Mutational analysis of an antibody Fv against a bacterial BON domain-containing protein

The target was a bacterial BON domain-containing protein, and its site spanned helices, strands and loops.

Target sequence: MTVHDPKPPLPASYRIRVDGLLDDRWVPWFDGLTLSRDGNGTTTLRGPVPDQAALHGLLVKIRDLGIILISVEVLDLPNTRPRQQL

Starting Fv: VH: EVQLLESGGGLVQPGGSLRLSCAASGFTFSSYNMSWVRQAPGKGLEWVSSIIRIKNSTYYADSVKGRFTISRDNSKNTLYLQMNSLRAEDTAVYYCARFGSFIDFSKPYEIVWGQGTTVTVSS VL: QAVLTQPASLSASPGASASLTCTLRSGISVGSRIIYWYQQKPGSPPQYLLRYLPDALKQQGSGVPSRFSGSKDASANAGILLISGLQSEDEADYYCMILDSAQQVFGGGTKLTVL

Modelled complex:
Amino acid sequence: MTVHDPKPPLPASYRIRVDGLLDDRWVPWFDGLTLSRDGNGTTTLRGPVPDQAALHGLLVKIRDLGIILISVEVLDLPNTRPRQQL
Amino acid sequence: EVQLLESGGGLVQPGGSLRLSCAASGFTFSSYNMSWVRQAPGKGLEWVSSIIRIKNSTYYADSVKGRFTISRDNSKNTLYLQMNSLRAEDTAVYYCARFGSFIDFSKPYEIVWGQGTTVTVSS
Amino acid sequence: QAVLTQPASLSASPGASASLTCTLRSGISVGSRIIYWYQQKPGSPPQYLLRYLPDALKQQGSGVPSRFSGSKDASANAGILLISGLQSEDEADYYCMILDSAQQVFGGGTKLTVL
């Protein structure tokens, strides 16, 4: 093996919440993300997203379909210490 | 049966104010996004404003921003449009429209229309 | 530049077909958008006809005859409403629409005359 390995891009997992209940007919549109219906009228799309360009591509798909975006959260952040006190 | 019934239209002078109401029935009002769409005489459809069920966020066409206010009262199943500083170009039939639903995603963005109420702005 | 462009008028004979186009402006791809179609007769509100994305996600409005169909022409960047077997009752204004989150963006409409 070489003495130095290039750092591979690390895909992050995301949780993307949208308004509305997406049934499984929509799975092919979201690049292998899993869909779960949240019981409160929203759907969560979850899974790995290779890079920022792919993330923006997913957000563009949601916009183009006319789906209301609620939130986008990265799930694989390093440990982050909670904000202290009030 | 889904029904949207607009009211509050009428004749008003330029610079005046008018409040439109839209009474909704036949569906769970709070589960849907609502909008106003207008049509000037002999002209096409023009989106005016929307209110989203999530946090009641509001959106406006540039032509009405700052003059019109959309609101809803879920306890009365009623959508409102407060129109201030009216101009001749605001003359139109105003349609109440329902779109977006968390109950039935197969139809969440199909627009369901009311019968319209006429606003005439002239001196 | 209008977001959606429709020809102002179109005429066709009874029993023929009419192909109504809805062209998206440069920078917006028809392939990525759901195209909604509405019919409006004089004195009435618009009525939903259908929406089209790919065939798997198309939807016909309740009571809308199958002779109304949607498609896309990617080379023209346009949505297409096809009305086959034209009847006199099909004479109306036809609007296309796309959704941009909370905004409904309409075309200017096409007046279809059946002669």
């Amino acid at each position: 093996m070489t003495v130095h390995d290039p750092k591979p891009p690390l895909p992050a997992s995301y949780r993307i919440r949208v308004d509305g209940l997406l049934d499984d007919r929509w799975v092919p549109w979201f690049d292998g993300l899993t869909l779960s219906r949240d019981g409160n009228g929203t759907t969560t799309l979850r899974g790995p997203v290779p890079d920022q360009a792919a993330l923006h591509g997913l957000l563009v798909k949601i916009r183009d379909l006319g789906i209301i975006l609620i939130s986008v959260e990265v799930l694989d952040l390093p440990n982050t210490r909670p904000r202290q006190q009030l | 049966e889904v029904q949207l019934l607009e009211s509050g239209g009428g004749l008003v002078q330029p610079g005046g104010s008018l409040r439109l109401s839209c009474a909704a029935s036949g569906f769970t009002f709070s589960s849907y996004n609502m909008s106003w769409v207008r049509q000037a005489p002999g002209k096409g459809l023009e989106w005016v404003s929307s209110i989203i069920r999530i946090k009641n966020s509001t959106y406006y066409a540039d032509s009405v921003k700052g003059r019109f206010t959309i609101s809803r009262d879920n306890s009365k199943n009623t959508l409102y449009l407060q129109m201030n500083s009216l101009r001749a170009e605001d003359t139109a039939v105003y349609y109440c429209a329902r779109f977006g639903s968390f109950i039935d995603f197969s139809k969440p963005y199909e627009i369901v229309w009311g019968q319209g109420t006429t606003v005439t702005v002239s001196s | 530049q209008a977001v959606l462009t429709q020809p102002a008028s179109l005429s066709a004979s009874p029993g023929a077909s009419a192909s109504l186009t809805c062209t998206l402006r440069s920078g917006i791809s028809v392939g990525s958008r759901i195209i909604y179609w509405y019919q409006q007769k004089p004195g009435s509100p618009p009525q939903y006809l259908l929406r089209y994305l790919p065939d798997a996600l198309k939807q016909q409005g309740s009571g809308v005859p199958s002779r109304f169909s949607g498609s896309k022409d990617a080379s023209a960047n346009a949505g297409i409403l096809l009305i086959s077997g034209l009847q006199s009752e099909d004479e109306a204004d036809y609007y296309c629409m796309i959704l941009d989150s909370a905004q409904q963006v309409f075309g200017g409409g096409t007046k279809l005359t059946v002669l």

The site included a hydrophobic patch (L21, L22, W26, W29, L65, I67) and the charged residues D19, D23, R25, R63 and D64. Numbering is sequential along each chain, and residues without a heavy-chain or light-chain label belong to the target. Structures and binding changes alike were computed, not measured in the laboratory.

1. Heavy-chain F105R/Y109R replaced two CDR-H3 aromatics of the starting design, the first resting on W26 and the second lacking a stable contact. The pair was predicted to be neutral, and the start remained the current lead. Heavy-chain R105 lay against R25, where charge repulsion may have offset the new contact.

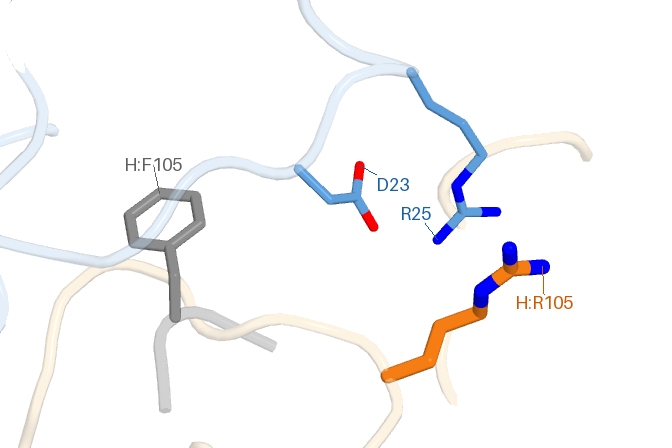
Heavy-chain F105R near target D23 and R25, with the old side chain gray, the new one orange and target residues blue. In every panel, a dashed line is a polar contact in that particular model; the text counts only contacts that most of the models share.

2. Heavy-chain I103L and light-chain L53F altered a CDR-H3 residue that grazed L21 and a CDR-L2 residue touching W29 and L65. Predicted affinity increased, and both were kept. The leucine contacted L22, W26 and I67, with backbone hydrogen bonds to L21 and W26, while the phenylalanine added W26. Fuller coverage of the hydrophobic patch probably helped, although neither mutation was tested alone.

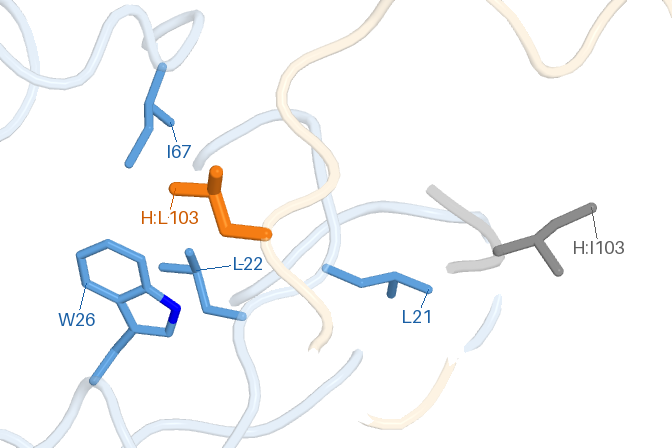
Heavy-chain I103L with target L21, L22, W26 and I67.

3. Heavy-chain D104S replaced an aspartate that paired with the L21 backbone and formed a salt bridge to R37; light-chain I34F enlarged a CDR-L1 contact with W26 and L65. The variant was inferior by the score and was dropped. The serine only brushed W26, and the phenylalanine kept both partners while light-chain F53 lost W26. Lost polar bonds or aromatic crowding could be responsible.

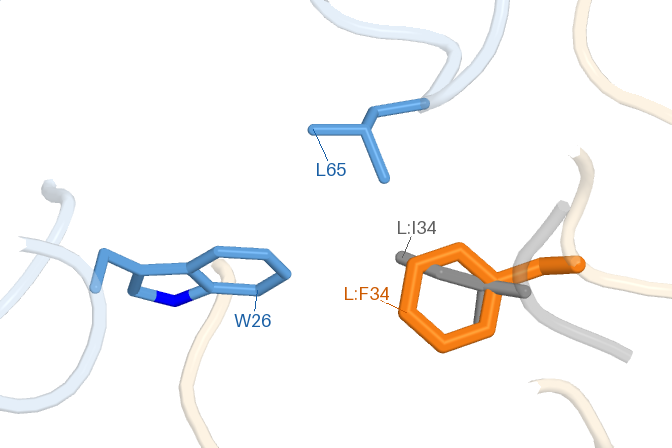
Light-chain I34F with target W26 and L65.

4. Heavy-chain S106K changed a marginal contact with D23, and light-chain F53L removed the ring lying against W26, W29 and L65. The modelled interaction got weaker, so neither was retained. The lysine found no lasting partner and the leucine missed L65, suggesting that the larger ring spanned the patch better.

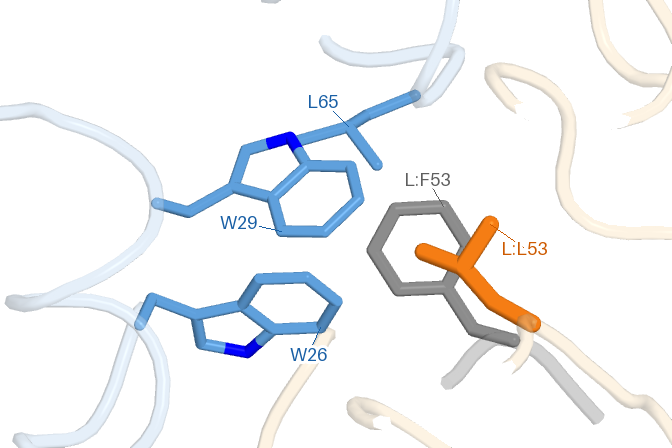
Light-chain F53L beside target W26, W29 and L65.

5. Heavy-chain S101N/D104E exchanged a serine hydrogen-bonded to the D19 backbone and the aspartate engaging L21 and R37. The mutations were predicted to be harmless but were not adopted. The asparagine skimmed G20 and L21, and the glutamate leaned on L21. The contacts did not explain why losing polar bonds cost so little.

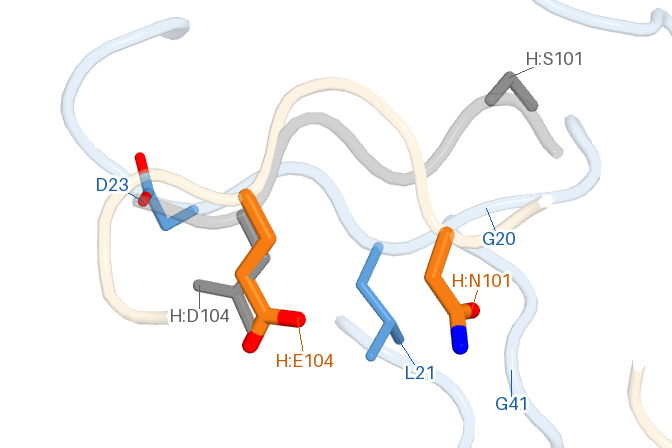
Heavy-chain S101N/D104E with target G20, L21, D23 and G41.

6. Light-chain F53D/A102V replaced the ring on W26, W29 and L65 and a CDR-L3 alanine at the edge of I68. Predicted affinity decreased sharply, and the current lead stood. The aspartate held no stable contact, the valine remained peripheral, and heavy-chain L103 lost its bond to L21. A carboxylate, costly to strip of water, probably suited this nonpolar surface poorly.

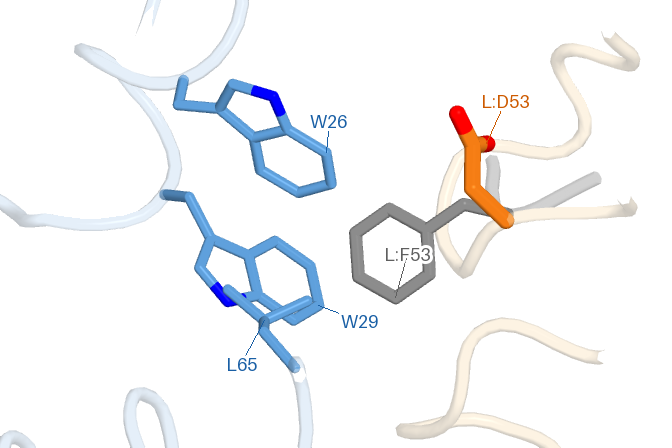
Light-chain F53D with target W26, W29 and L65.

7. Heavy-chain F102N and light-chain L99Q put amides in place of hydrophobic residues on G20 and G66, respectively. Superior by the score, this variant became the current lead. The asparagine contacted L21, while the glutamine stayed on G66. Polar groups may suit the exposed backbone of these glycine-containing loops, though neither formed a new hydrogen bond to the target.

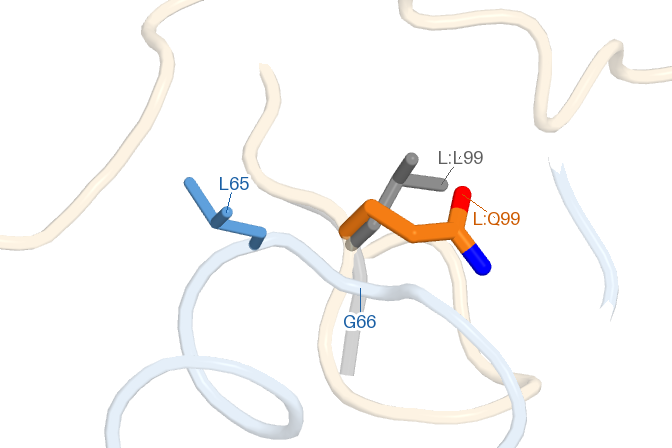
Light-chain L99Q near target L65 and G66.

8. In CDR-H2, heavy-chain R53I/I54F replaced an arginine bonded to D19 and the N40 backbone, and an isoleucine touching D19. The pair was predicted to be strongly deleterious and was discarded. The new isoleucine scarcely reached N40, and the phenylalanine lay on I70. Loss of the D19 salt bridge and of CDR-H3's backbone bonds to L21 was the likely cause.

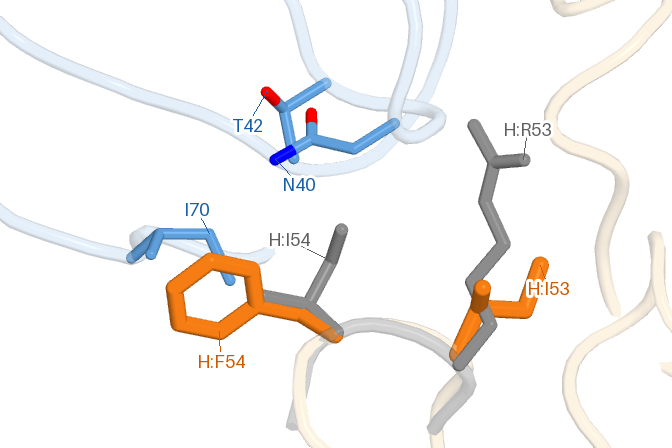
Heavy-chain R53I/I54F with target N40, T42 and I70.

9. Heavy-chain K107D reversed a charge with no regular partner, and light-chain A56W enlarged a residue just reaching R25. Predicted affinity was essentially unchanged, and neither was kept. The aspartate stayed free; the tryptophan contacted R25 and W26 and made a backbone hydrogen bond to R25. Heavy-chain F105 lost its hold on those same residues, perhaps cancelling the gain.

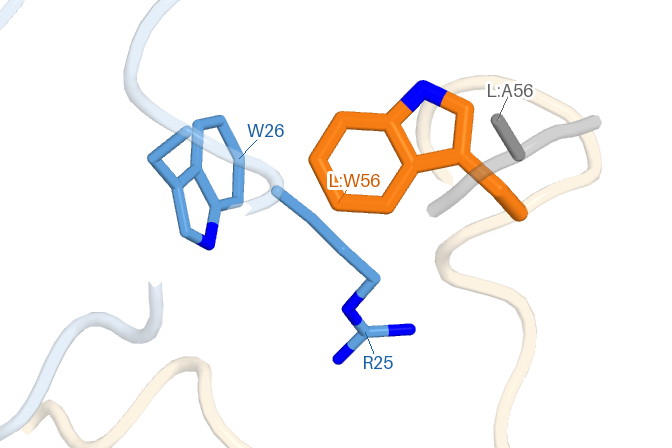
Light-chain A56W beside target R25 and W26.

10. Heavy-chain I54Y/D104H changed the isoleucine on D19 and the aspartate that bonded to L21 and abutted D23. The variant was predicted to be harmful and was set aside. The tyrosine lay on I70, and the histidine touched L21, but both backbone bonds to L21 disappeared. That loss may have outweighed any relief of repulsion from D23.

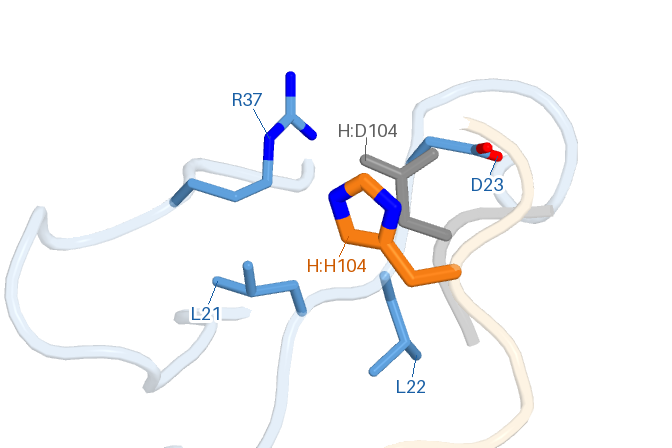
Heavy-chain D104H with target L21, L22, D23 and R37.

11. Heavy-chain S101N, at the contact with the D19 backbone, was combined with light-chain R33Y, which replaced an arginine salt-bridged to D64 but close to R63. The modelled interaction got stronger, and both were carried forward. The asparagine preserved the D19 bond, while the tyrosine lay against D64 and hydrogen-bonded to it. Engaging D64 without repelling R63 plausibly helped, though the asparagine may also have contributed.

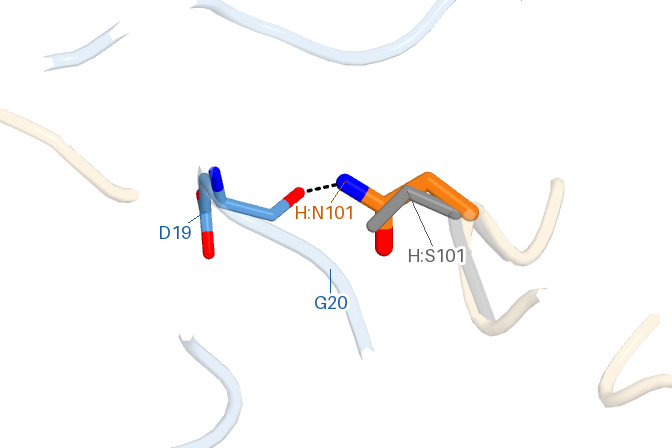
Heavy-chain S101N near target D19 and G20.

12. Light-chain Y33G/Q99K replaced the tyrosine on D64 and the glutamine on G66. The result was far inferior by the score and was rejected. Both new residues made only glancing contact. Glycine probably left D64 uncovered, and lysine may have fitted the uncharged loop poorly.

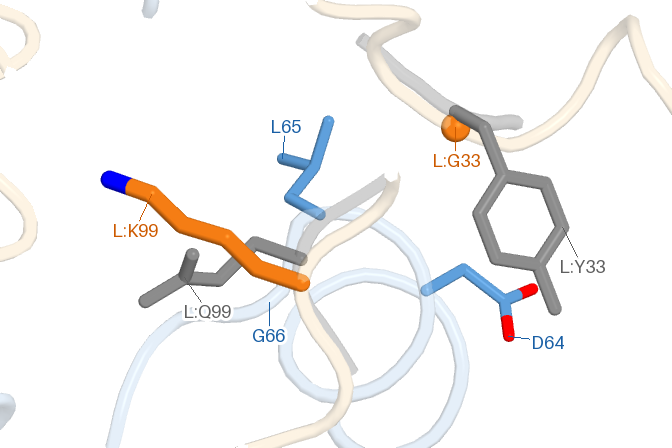
Light-chain Y33G/Q99K with target D64, L65 and G66.

13. Light-chain S32V/L57D altered a serine against D64 and a leucine against R25 and W26. Predicted affinity decreased greatly, leaving the current lead in place. The valine still touched D64, and the aspartate formed a salt bridge to R25 but left W26. The ion pair apparently could not offset the lost hydrophobic contact and a lost bond between heavy-chain L103 and L21.

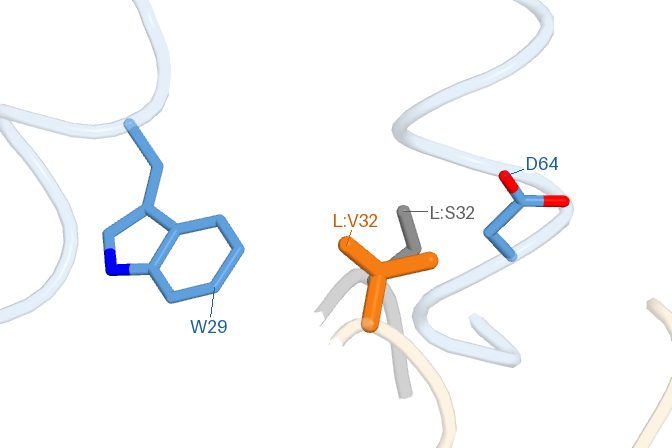
Light-chain S32V with target W29 and D64.

14. Heavy-chain S106G changed a residue grazing R25, and light-chain I34H one nestled against W26 and L65. The modelled interaction got much weaker, and neither was adopted. The glycine remained marginal, and the histidine hardly met W26 or L65. Its polar ring was probably a poor match for the patch, although glycine may also have loosened CDR-H3.

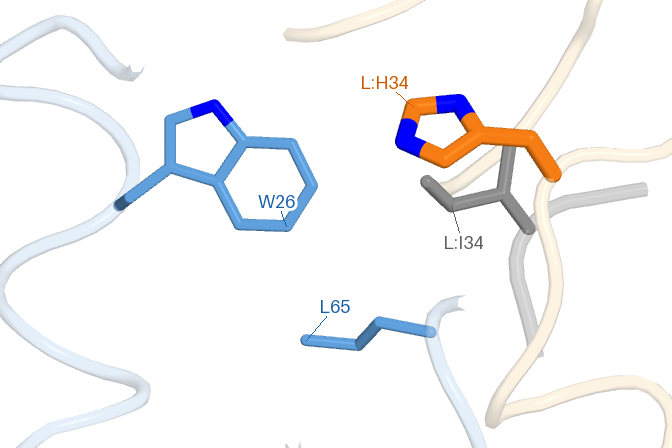
Light-chain I34H beside target W26 and L65.

15. Light-chain D100E/S101E lengthened two CDR-L3 residues in faint contact with R63 and G66, the second also with I68. The pair was predicted to be neutral and was not retained. The first glutamate formed a salt bridge to R63, and the second bonded to it backbone to backbone. Repulsion from nearby D64 may have balanced these gains.

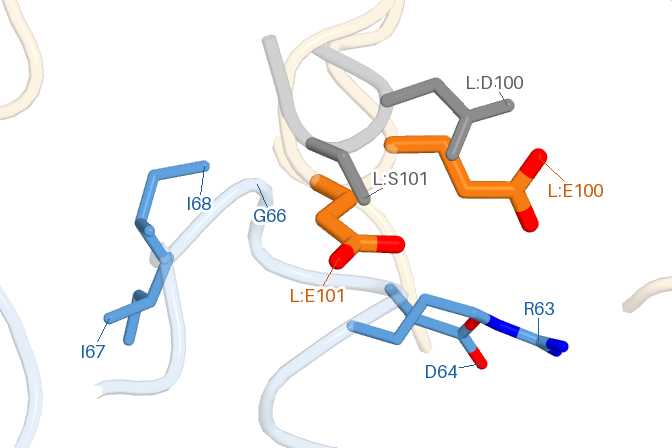
Light-chain D100E/S101E with target R63, D64, G66, I67 and I68.

The best design was variant 11, far superior to the start by the score, with a confidently predicted interface. It carried heavy-chain S101N/F102N/I103L and light-chain R33Y/L53F/L99Q.

Final Fv: VH: EVQLLESGGGLVQPGGSLRLSCAASGFTFSSYNMSWVRQAPGKGLEWVSSIIRIKNSTYYADSVKGRFTISRDNSKNTLYLQMNSLRAEDTAVYYCARFGNNLDFSKPYEIVWGQGTTVTVSS VL: QAVLTQPASLSASPGASASLTCTLRSGISVGSYIIYWYQQKPGSPPQYLLRYFPDALKQQGSGVPSRFSGSKDASANAGILLISGLQSEDEADYYCMIQDSAQQVFGGGTKLTVL

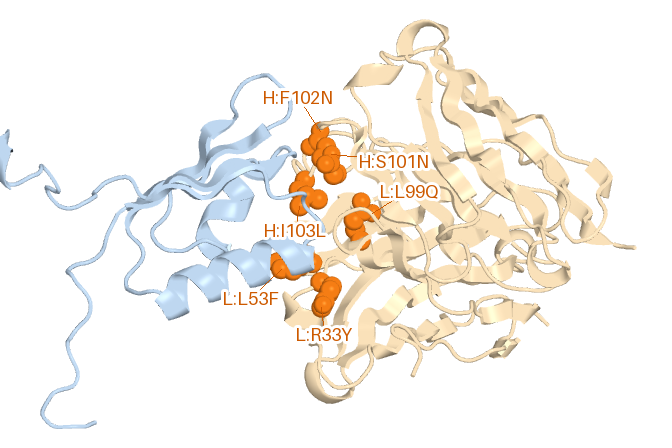
The final complex, with the target pale blue, the binder pale orange and side chains that differ from the start as orange spheres.

Because mutations came in pairs, preferences at single positions remain inferences. The predictions favored nonpolar coverage of the patch around W26 and L65, supplied by heavy-chain L103 and light-chain I34, F53 and L57. Around it they favored polar anchors: heavy-chain R53 salt-bridged to D19, the CDR-H3 backbone paired with L21, and light-chain Y33 as an uncharged hydrogen-bond partner for D64. Amides suited heavy-chain positions 101 and 102 and light-chain position 99. Variants that added charge at the rim or bulk at light-chain position 56 gained nothing. The predictions argued against charged or polar replacements on the hydrophobic patch, rings at light-chain position 34 or heavy-chain position 54, removal of the D19 or D64 anchors, and changes that broke the backbone bond between heavy-chain L103 and L21.